User: The target is a bacterial DUF4387 domain-containing protein: MSQTLADIAPVIRSKNAGPTLLTIDVMFKDSAAYRRGLAAVTRDTVAKLYGLEPGAVKLAPYPPALALKITIPRLVTAGSPGDRDVYGAQQHAPLLTVPA
The starting nanobody, numbered sequentially, is: QVQLVESGGGSVQAGGSLRLSCAASGQTSTLDAAGWFRQAPGKEREGVAALRVSDGSTYYADSVKGRFTVSLDNAKNTVYLQMNSLKPEDTALYYCAATNPDVLTVDSDLYYPYWGQGTQVTVSA

The two are predicted to dock like this:
């Protein structure tokens, strides 16, 4: 169990999906990594990392690109007072250490 | 962390019926979709049916539509495939598969990280 999501997915990045949602794209290096990632990334795991109910987490696999899209609510609306990351580009960091 | 065990395979005459079971154990609460696949000798594995756990929606390959029914017993963590009006071309090794994302497709086995060992279905003419 020495591998993490970051070890098997060379691209993990986030961006806003409108002012209230954040998307995180995870792109895996090969199909074996992809299957491991789909097993490791659950609604429960993401919800715990971001302080959400599991039902607020959407997972959308896209096998042709070996990709998984994670969609979650932002806790701080993009561009509002208190927003430290207006474009949502830094909010994938909790996912980097998920055991995979 | 999820184990799938198929059962119910066997031999039957054409026109007959079989019911396959797929019992899930381990961390099953994270599973949002299940699928059935099959592989005939000398052919690639193909998707047969899918079930979305959240709403019970189902999908069927055209070759089995109207003859096969997939269902879920949440209390037993078991997915079933009821196969009616079986044909010799349904002869194959049948696999149960499961995944965490809420999908309703068997267009690719890459959607499914968890697989059973397979159960053989043989339909004689």
């Amino acid at each position: 169990m020495s591998q993490t999501l970051a070890d098997i997915a060379p691209v993990i990045r986030s961006k806003n999906a409108g002012p209230t949602l954040l998307t995180i794209d995870v792109m895996f290096k090969d199909s074996a990594a992809y299957r491991r990632g789909l097993a490791a990334v659950t609604r429960d795991t993401v919800a715990k990392l971001y302080g959400l109910e599991p039902g607020a987490v959407k997972l959308a696999p896209y096998p042709p690109a070996l990709a998984l899209k994670i969609t979650i609510p932002r806790l701080v609306t993009a561009g509002s007072p208190g927003d430290r990351d207006v474009y949502g580009a830094q909010q994938h960091a909790p996912l980097l250490t998920v055991p995979a | 962390q999820v184990q799938l065990v198929e059962s119910g395979g066997g031999s039957v005459q054409a026109g007959g019926s079989l019911r396959l079971s797929c019992a899930a154990s381990g961390q099953t609460s994270t599973l949002d979709a299940a699928g059935w696949f099959r592989q005939a000798p000398g052919k690639e594995r193909e998707g047969v049916a899918a079930l979305r756990v959240s709403d019970g929606s189902t999908y069927y390959a055209d070759s089995v539509k109207g003859r096969f029914t997939v269902s879920l017993d949440n209390a037993k963590n078991t997915v079933y495939l009821q196969m009616n009006s079986l044909k010799p071309e349904d002869t194959a090794l049948y696999y149960c598969a499961a995944t965490n994302p809420d999908v309703l497709t068997v267009d690719s086995d890459l959607y499914y990280p968890y697989w059973g060992q397979g159960t053989q279905v043989t339909v004689s003419a």

Expert: All structures and binding effects here are computed rather than measured.

User: Would the binder bind better or worse after changing threonine 30 to serine, aspartate 32 to tyrosine and leucine 110 to methionine? On the target, Thr30 touches Thr42, Asp32 salt-bridges Arg43, and Leu110 meets Ser31, Tyr34 and Pro63.

Expert: Better, by prediction, so this becomes the parent sequence. Ser30 adds hydrogen bonds to the target's Arg43 and Asp44, Tyr32 rests against Arg43, and Met110's backbone bonds to Tyr34. The binder's Asp102 takes over the salt bridge. The extra polar contacts may explain the shared gain.

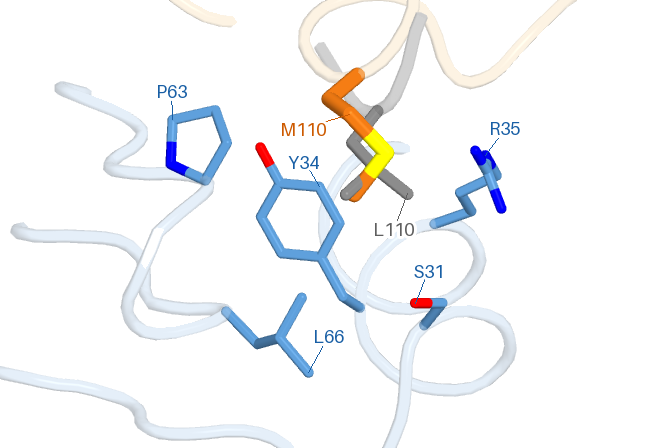
Leucine 110 to methionine near target Tyr34 and Pro63, with the old side chain gray, the new orange and target residues blue. Each close-up shows one of several predicted models, with close polar atoms joined by dashes; the description keeps to bonds found in a majority of the models.

User: Would asparagine 100 to aspartate with tyrosine 111 to tryptophan make a stronger or weaker candidate? Asn100 hydrogen-bonds to the target's Leu38, Ala39 and Arg43; Tyr111 covers Pro61 and Pro63.

Expert: Far weaker, it seems, with no reliable predicted pose. Aspartate cannot donate side-chain hydrogen bonds to backbone carbonyls, and tryptophan may crowd the prolines.

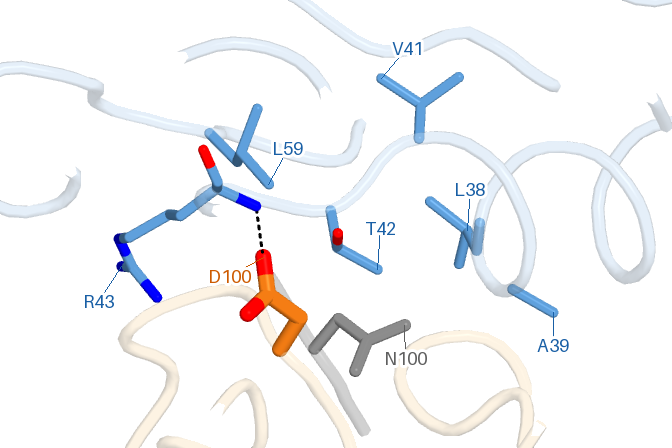
Asparagine 100 to aspartate near target Leu38 and Ala39.

User: Could serine 30 to histidine with proline 101 to tryptophan boost binding? Ser30 contacts target residues Thr42, Arg43 and Asp44; Pro101 sits against Leu38, Leu59 and Pro61.

Expert: No, predicted binding drops sharply, and the binder's placement is uncertain. Either larger ring might overfill its site.

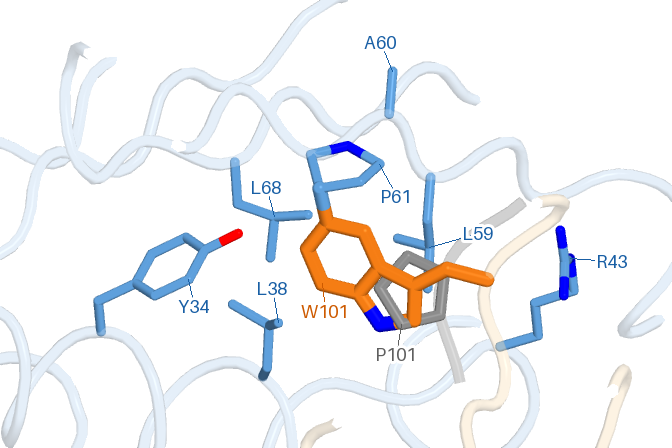
Proline 101 to tryptophan near target Leu38, Leu59 and Pro61.

User: How does proline 101 to tryptophan look alongside tyrosine 111 to histidine and proline 113 to lysine? These line the target's Leu38, Ala39, Leu59, Pro61 and Pro63.

Expert: Very poor; modelled binding deteriorates, leaving no trustworthy pose. Added bulk and polarity probably suit this nonpolar surface badly.

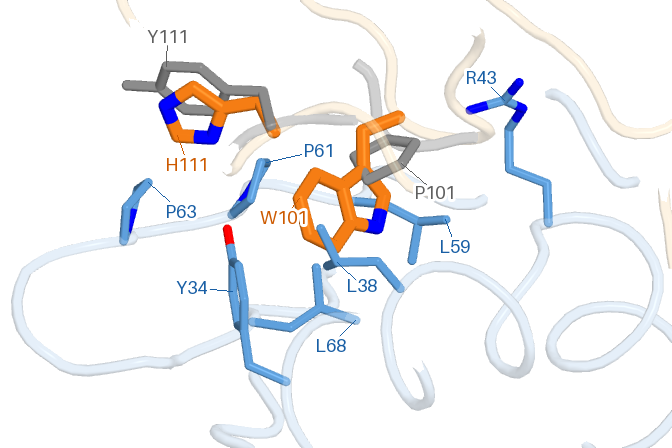
Proline 101 to tryptophan and tyrosine 111 to histidine, overlaid on the parent pose near target Leu59, Pro61 and Pro63.

User: Is binding better or worse after leucine 31 to arginine and methionine 110 to phenylalanine? Leu31 grazes the target's Arg43; Met110 lies against Tyr34 and Pro63.

Expert: Much worse, apparently, with no convincing modelled complex. The new arginine could repel Arg43, and a rigid ring may fit less easily than an aliphatic chain.

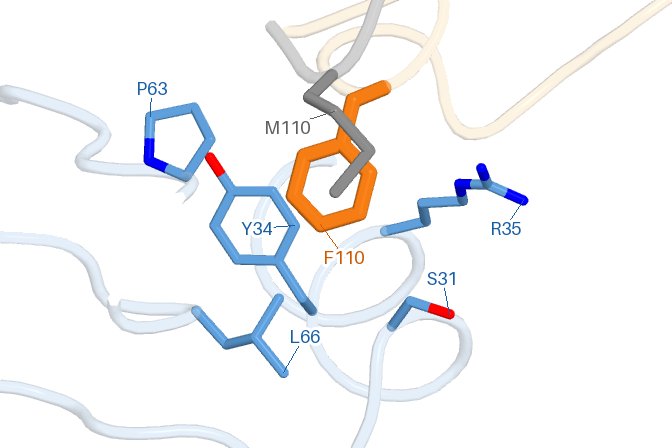
Methionine 110 to phenylalanine near target Tyr34 and Pro63.

User: Is asparagine 100 to phenylalanine with tyrosine 114 to phenylalanine stronger or weaker? Both old side chains hydrogen-bond to the target's backbone at Ala39, and Asn100 also at Leu38.

Expert: Stronger, the predictions suggest, making it the parent sequence. Those bonds disappear, but both rings contact Ala39, and Phe100 also reaches Thr42 while keeping its backbone bond to Arg43. Burying nonpolar surface plausibly outweighs the loss.

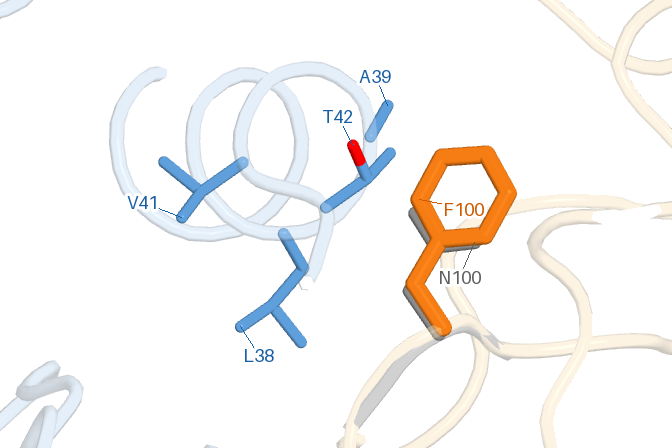
Asparagine 100 to phenylalanine near target Ala39 and Thr42.

User: Could tyrosine 111 to arginine with phenylalanine 114 to isoleucine boost binding? Tyr111 covers the target's Pro61 and Pro63, and Phe114 its Ala39.

Expert: No, expected binding falls steeply, without a dependable pose. These shallow patches may need flat aromatic faces.

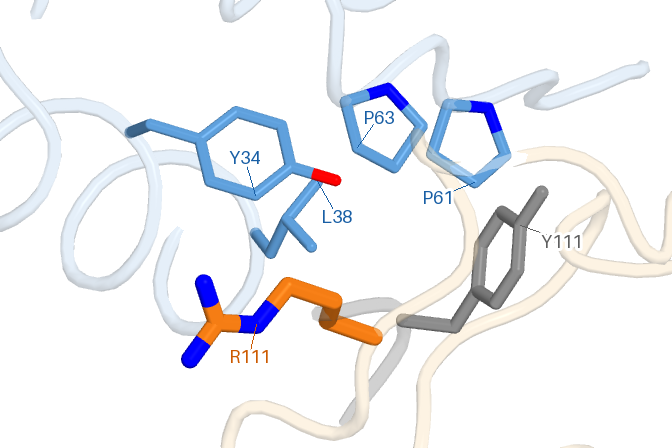
Tyrosine 111 to arginine, overlaid on the parent pose near target Pro61 and Pro63.

User: How do phenylalanine 100 to isoleucine, proline 101 to threonine and aspartate 102 to leucine look? Phe100 touches target Ala39 and Thr42, and Pro101 touches Leu59 and Pro61. Asp102 pairs with Arg43, meets Lys58 and hydrogen-bonds to Leu59's backbone.

Expert: Very poor in the model, which cannot place the binder reliably. Leucine lacks aspartate's polar group, and two beta-branched residues might distort this CDR3 loop.

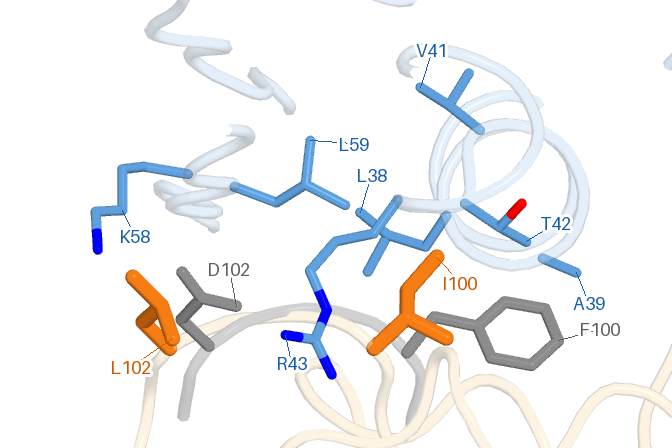
Phenylalanine 100 to isoleucine and aspartate 102 to leucine near target Ala39, Arg43 and Leu59.

User: Is binding better or worse after serine 30 to leucine, tyrosine 32 to arginine and proline 101 to arginine? On the target, Ser30 bonds to Asp44, Tyr32 touches Arg43, and Pro101 meets Leu59 and Pro61.

Expert: Far worse by prediction, with no credible pose. Leucine drops a hydrogen-bonding hydroxyl, and both arginines would bring positive charge near Arg43.

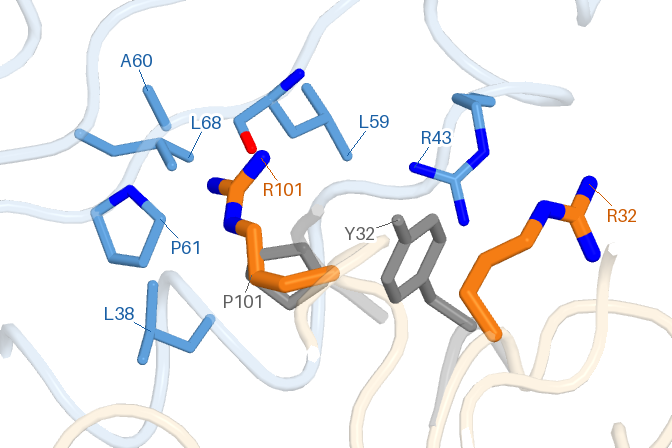
Proline 101 to arginine and tyrosine 32 to arginine, overlaid on the parent pose near target Arg43 and Leu59.

User: Would serine 30 to arginine, proline 101 to leucine and aspartate 102 to leucine be stronger or weaker? Ser30 contacts the target's Thr42 and Asp44; the other two both hold Leu59.

Expert: Much weaker, it seems; no clear binding mode is predicted. Arginine could pair with Asp44, but added bulk and lost polar bonds probably dominate.

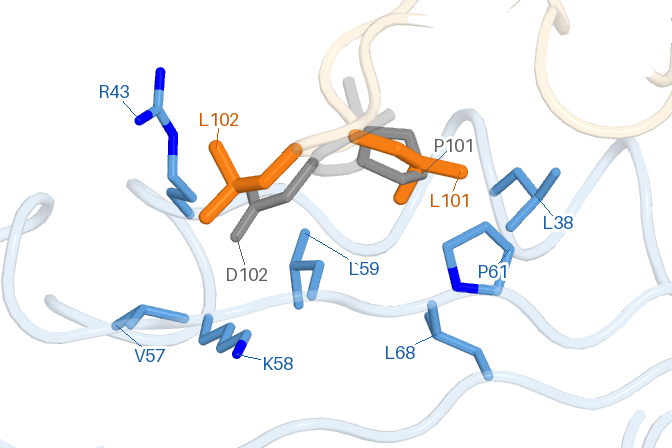
Proline 101 to leucine and aspartate 102 to leucine near target Arg43, Lys58 and Leu59.

User: Could aspartate 102 to glycine with valine 103 to isoleucine boost binding? Asp102 engages target Arg43, Lys58 and Leu59, while Val103 rests on Pro61.

Expert: No, computed binding falls a long way. Gly102 keeps only the backbone pairing with Leu59, Ile103 hardly reaches Pro61, and the binder's Tyr32 leaves Arg43. Glycine may also loosen the loop.

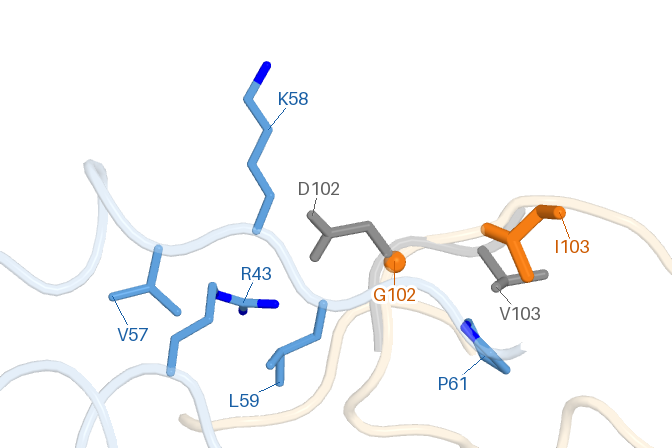
Aspartate 102 to glycine and valine 103 to isoleucine near target Leu59 and Pro61.

User: How does aspartate 102 to glutamate look with phenylalanine 114 to tyrosine? Asp102 holds the target's Arg43 and Leu59, and Phe114 touches Ala39.

Expert: Very poor; predicted binding deteriorates although Glu102 keeps the salt bridge and Tyr114 regains its bond to Ala39. The backbone pairing with Leu59 vanishes, and the binder's Phe100 loses Ala39 and Arg43. The longer side chain perhaps displaces the loop.

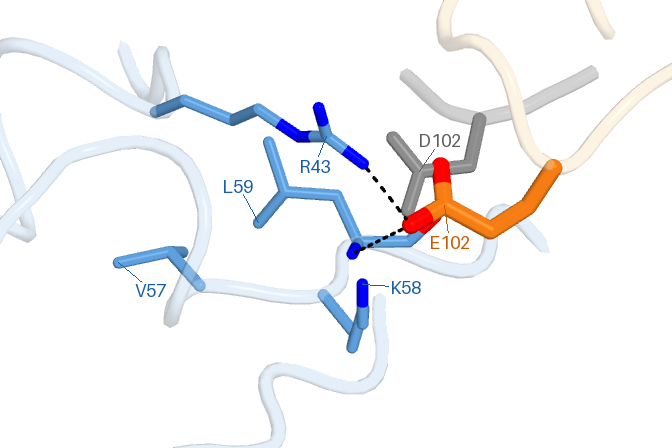
Aspartate 102 to glutamate near target Arg43 and Leu59.

User: Is binding better or worse after phenylalanine 100 to asparagine and methionine 110 to leucine? Phe100 covers target Ala39 and Thr42; Met110 covers Tyr34 and Pro63.

Expert: Worse, according to the model. Asn100 recovers its bonds to the Leu38 and Ala39 backbone, but Phe100's packing is gone, and Leu110 keeps only its backbone bond to Tyr34 and its contact with Pro63. Packing seems the more valuable here.

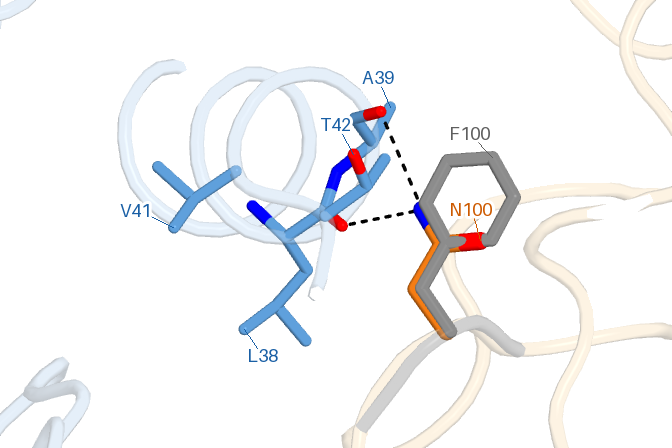
Phenylalanine 100 to asparagine near target Leu38 and Ala39.

User: Would phenylalanine 100 to alanine, proline 101 to glutamine and valine 103 to tryptophan be stronger or weaker? They currently cover the target's Ala39, Thr42, Leu59 and Pro61.

Expert: Far weaker in the prediction. Gln101 gains bonds to the target's backbone at Leu38 and Val41, but Ala100 retains only Thr42 and Trp103 finds no stable contact. The new bonds apparently cannot repay the lost packing.

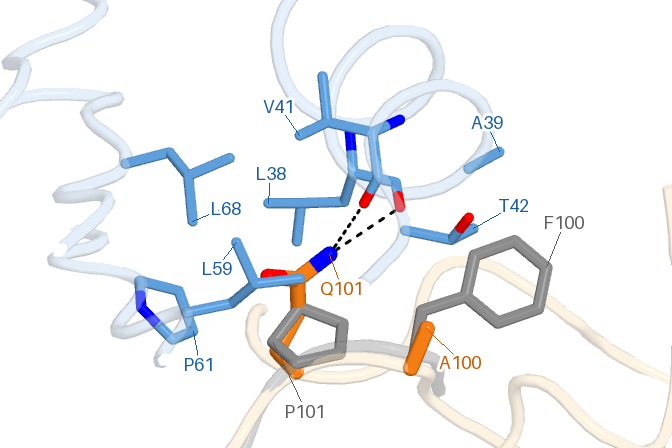
Proline 101 to glutamine and phenylalanine 100 to alanine near target Leu38, Ala39 and Val41.

User: Could proline 101 to alanine, aspartate 102 to asparagine and tyrosine 112 to phenylalanine boost binding? Pro101 touches target Leu59 and Pro61, Asp102 holds Arg43, Lys58 and Leu59, and Tyr112 has no consistent contact.

Expert: Yes, predicted binding improves, and this becomes the parent sequence. Ala101 preserves the packing, Asn102 keeps Lys58 and both Leu59 bonds, and Phe112 stays off the target. The salt bridge is lost, so it appears dispensable, but the contacts do not explain the gain.

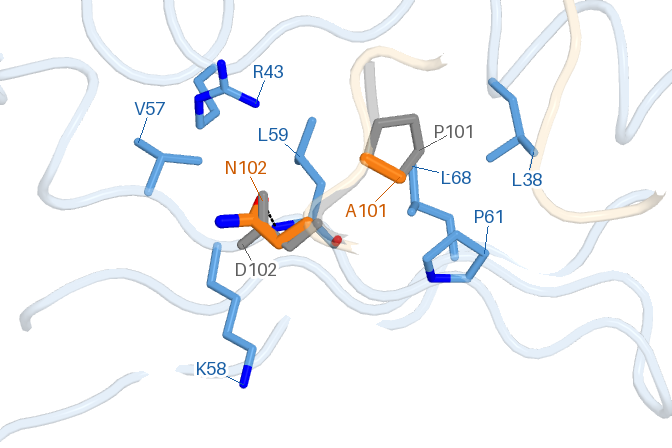
Aspartate 102 to asparagine and proline 101 to alanine near target Lys58, Leu59 and Pro61.

User: How do phenylalanine 100 to tryptophan, alanine 101 to methionine and asparagine 102 to lysine look? These contact the target's Ala39, Thr42, Arg43, Lys58, Leu59 and Pro61.

Expert: Very poor; modelled binding deteriorates and the pose is unresolved. All three grow, probably crowding the site, and lysine may repel Arg43 and Lys58.

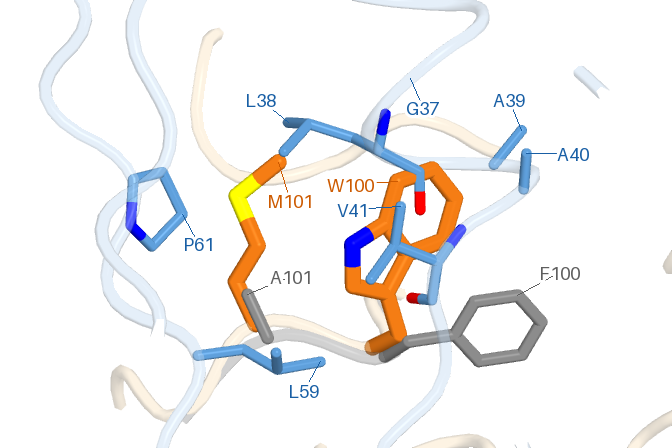
Phenylalanine 100 to tryptophan and alanine 101 to methionine, overlaid on the parent pose near target Ala39 and Leu59.

User: Which design is best overall, and what does this target want?

Expert: The mutant that introduces Ala101, Asn102 and Phe112, while retaining Ser30, Tyr32, Phe100, Met110 and Phe114, has a confident modelled interface and far better predicted binding than the start: QVQLVESGGGSVQAGGSLRLSCAASGQTSSLYAAGWFRQAPGKEREGVAALRVSDGSTYYADSVKGRFTVSLDNAKNTVYLQMNSLKPEDTALYYCAATFANVLTVDSDMYFPFWGQGTQVTVSA

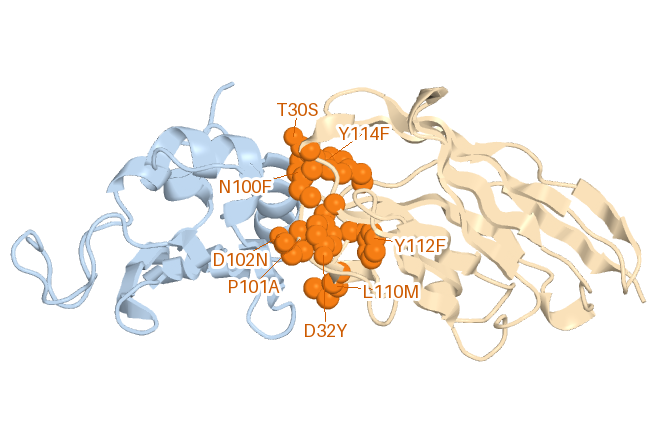
The final complex, target pale blue and binder pale orange, with side chains that differ from the start as orange spheres.

Every mutant combines changes, so individual preferences are inferences. In CDR3, the predictions favor phenylalanine at 100 and 114 over the target's Ala39, a small residue at 101 against Leu59 and Pro61, and a short polar one at 102 bonding to Leu59's backbone. They retain the binder's Val103, Met110, Tyr111 and Pro113 on the surrounding nonpolar surface. In CDR1, they favor Ser30 beside the target's Asp44 and Tyr32 against Arg43. They disfavor bulk at 30 or 101, a lengthened or missing side chain at 102, replacing Tyr111, and positive charge near the target's Arg43 and Lys58.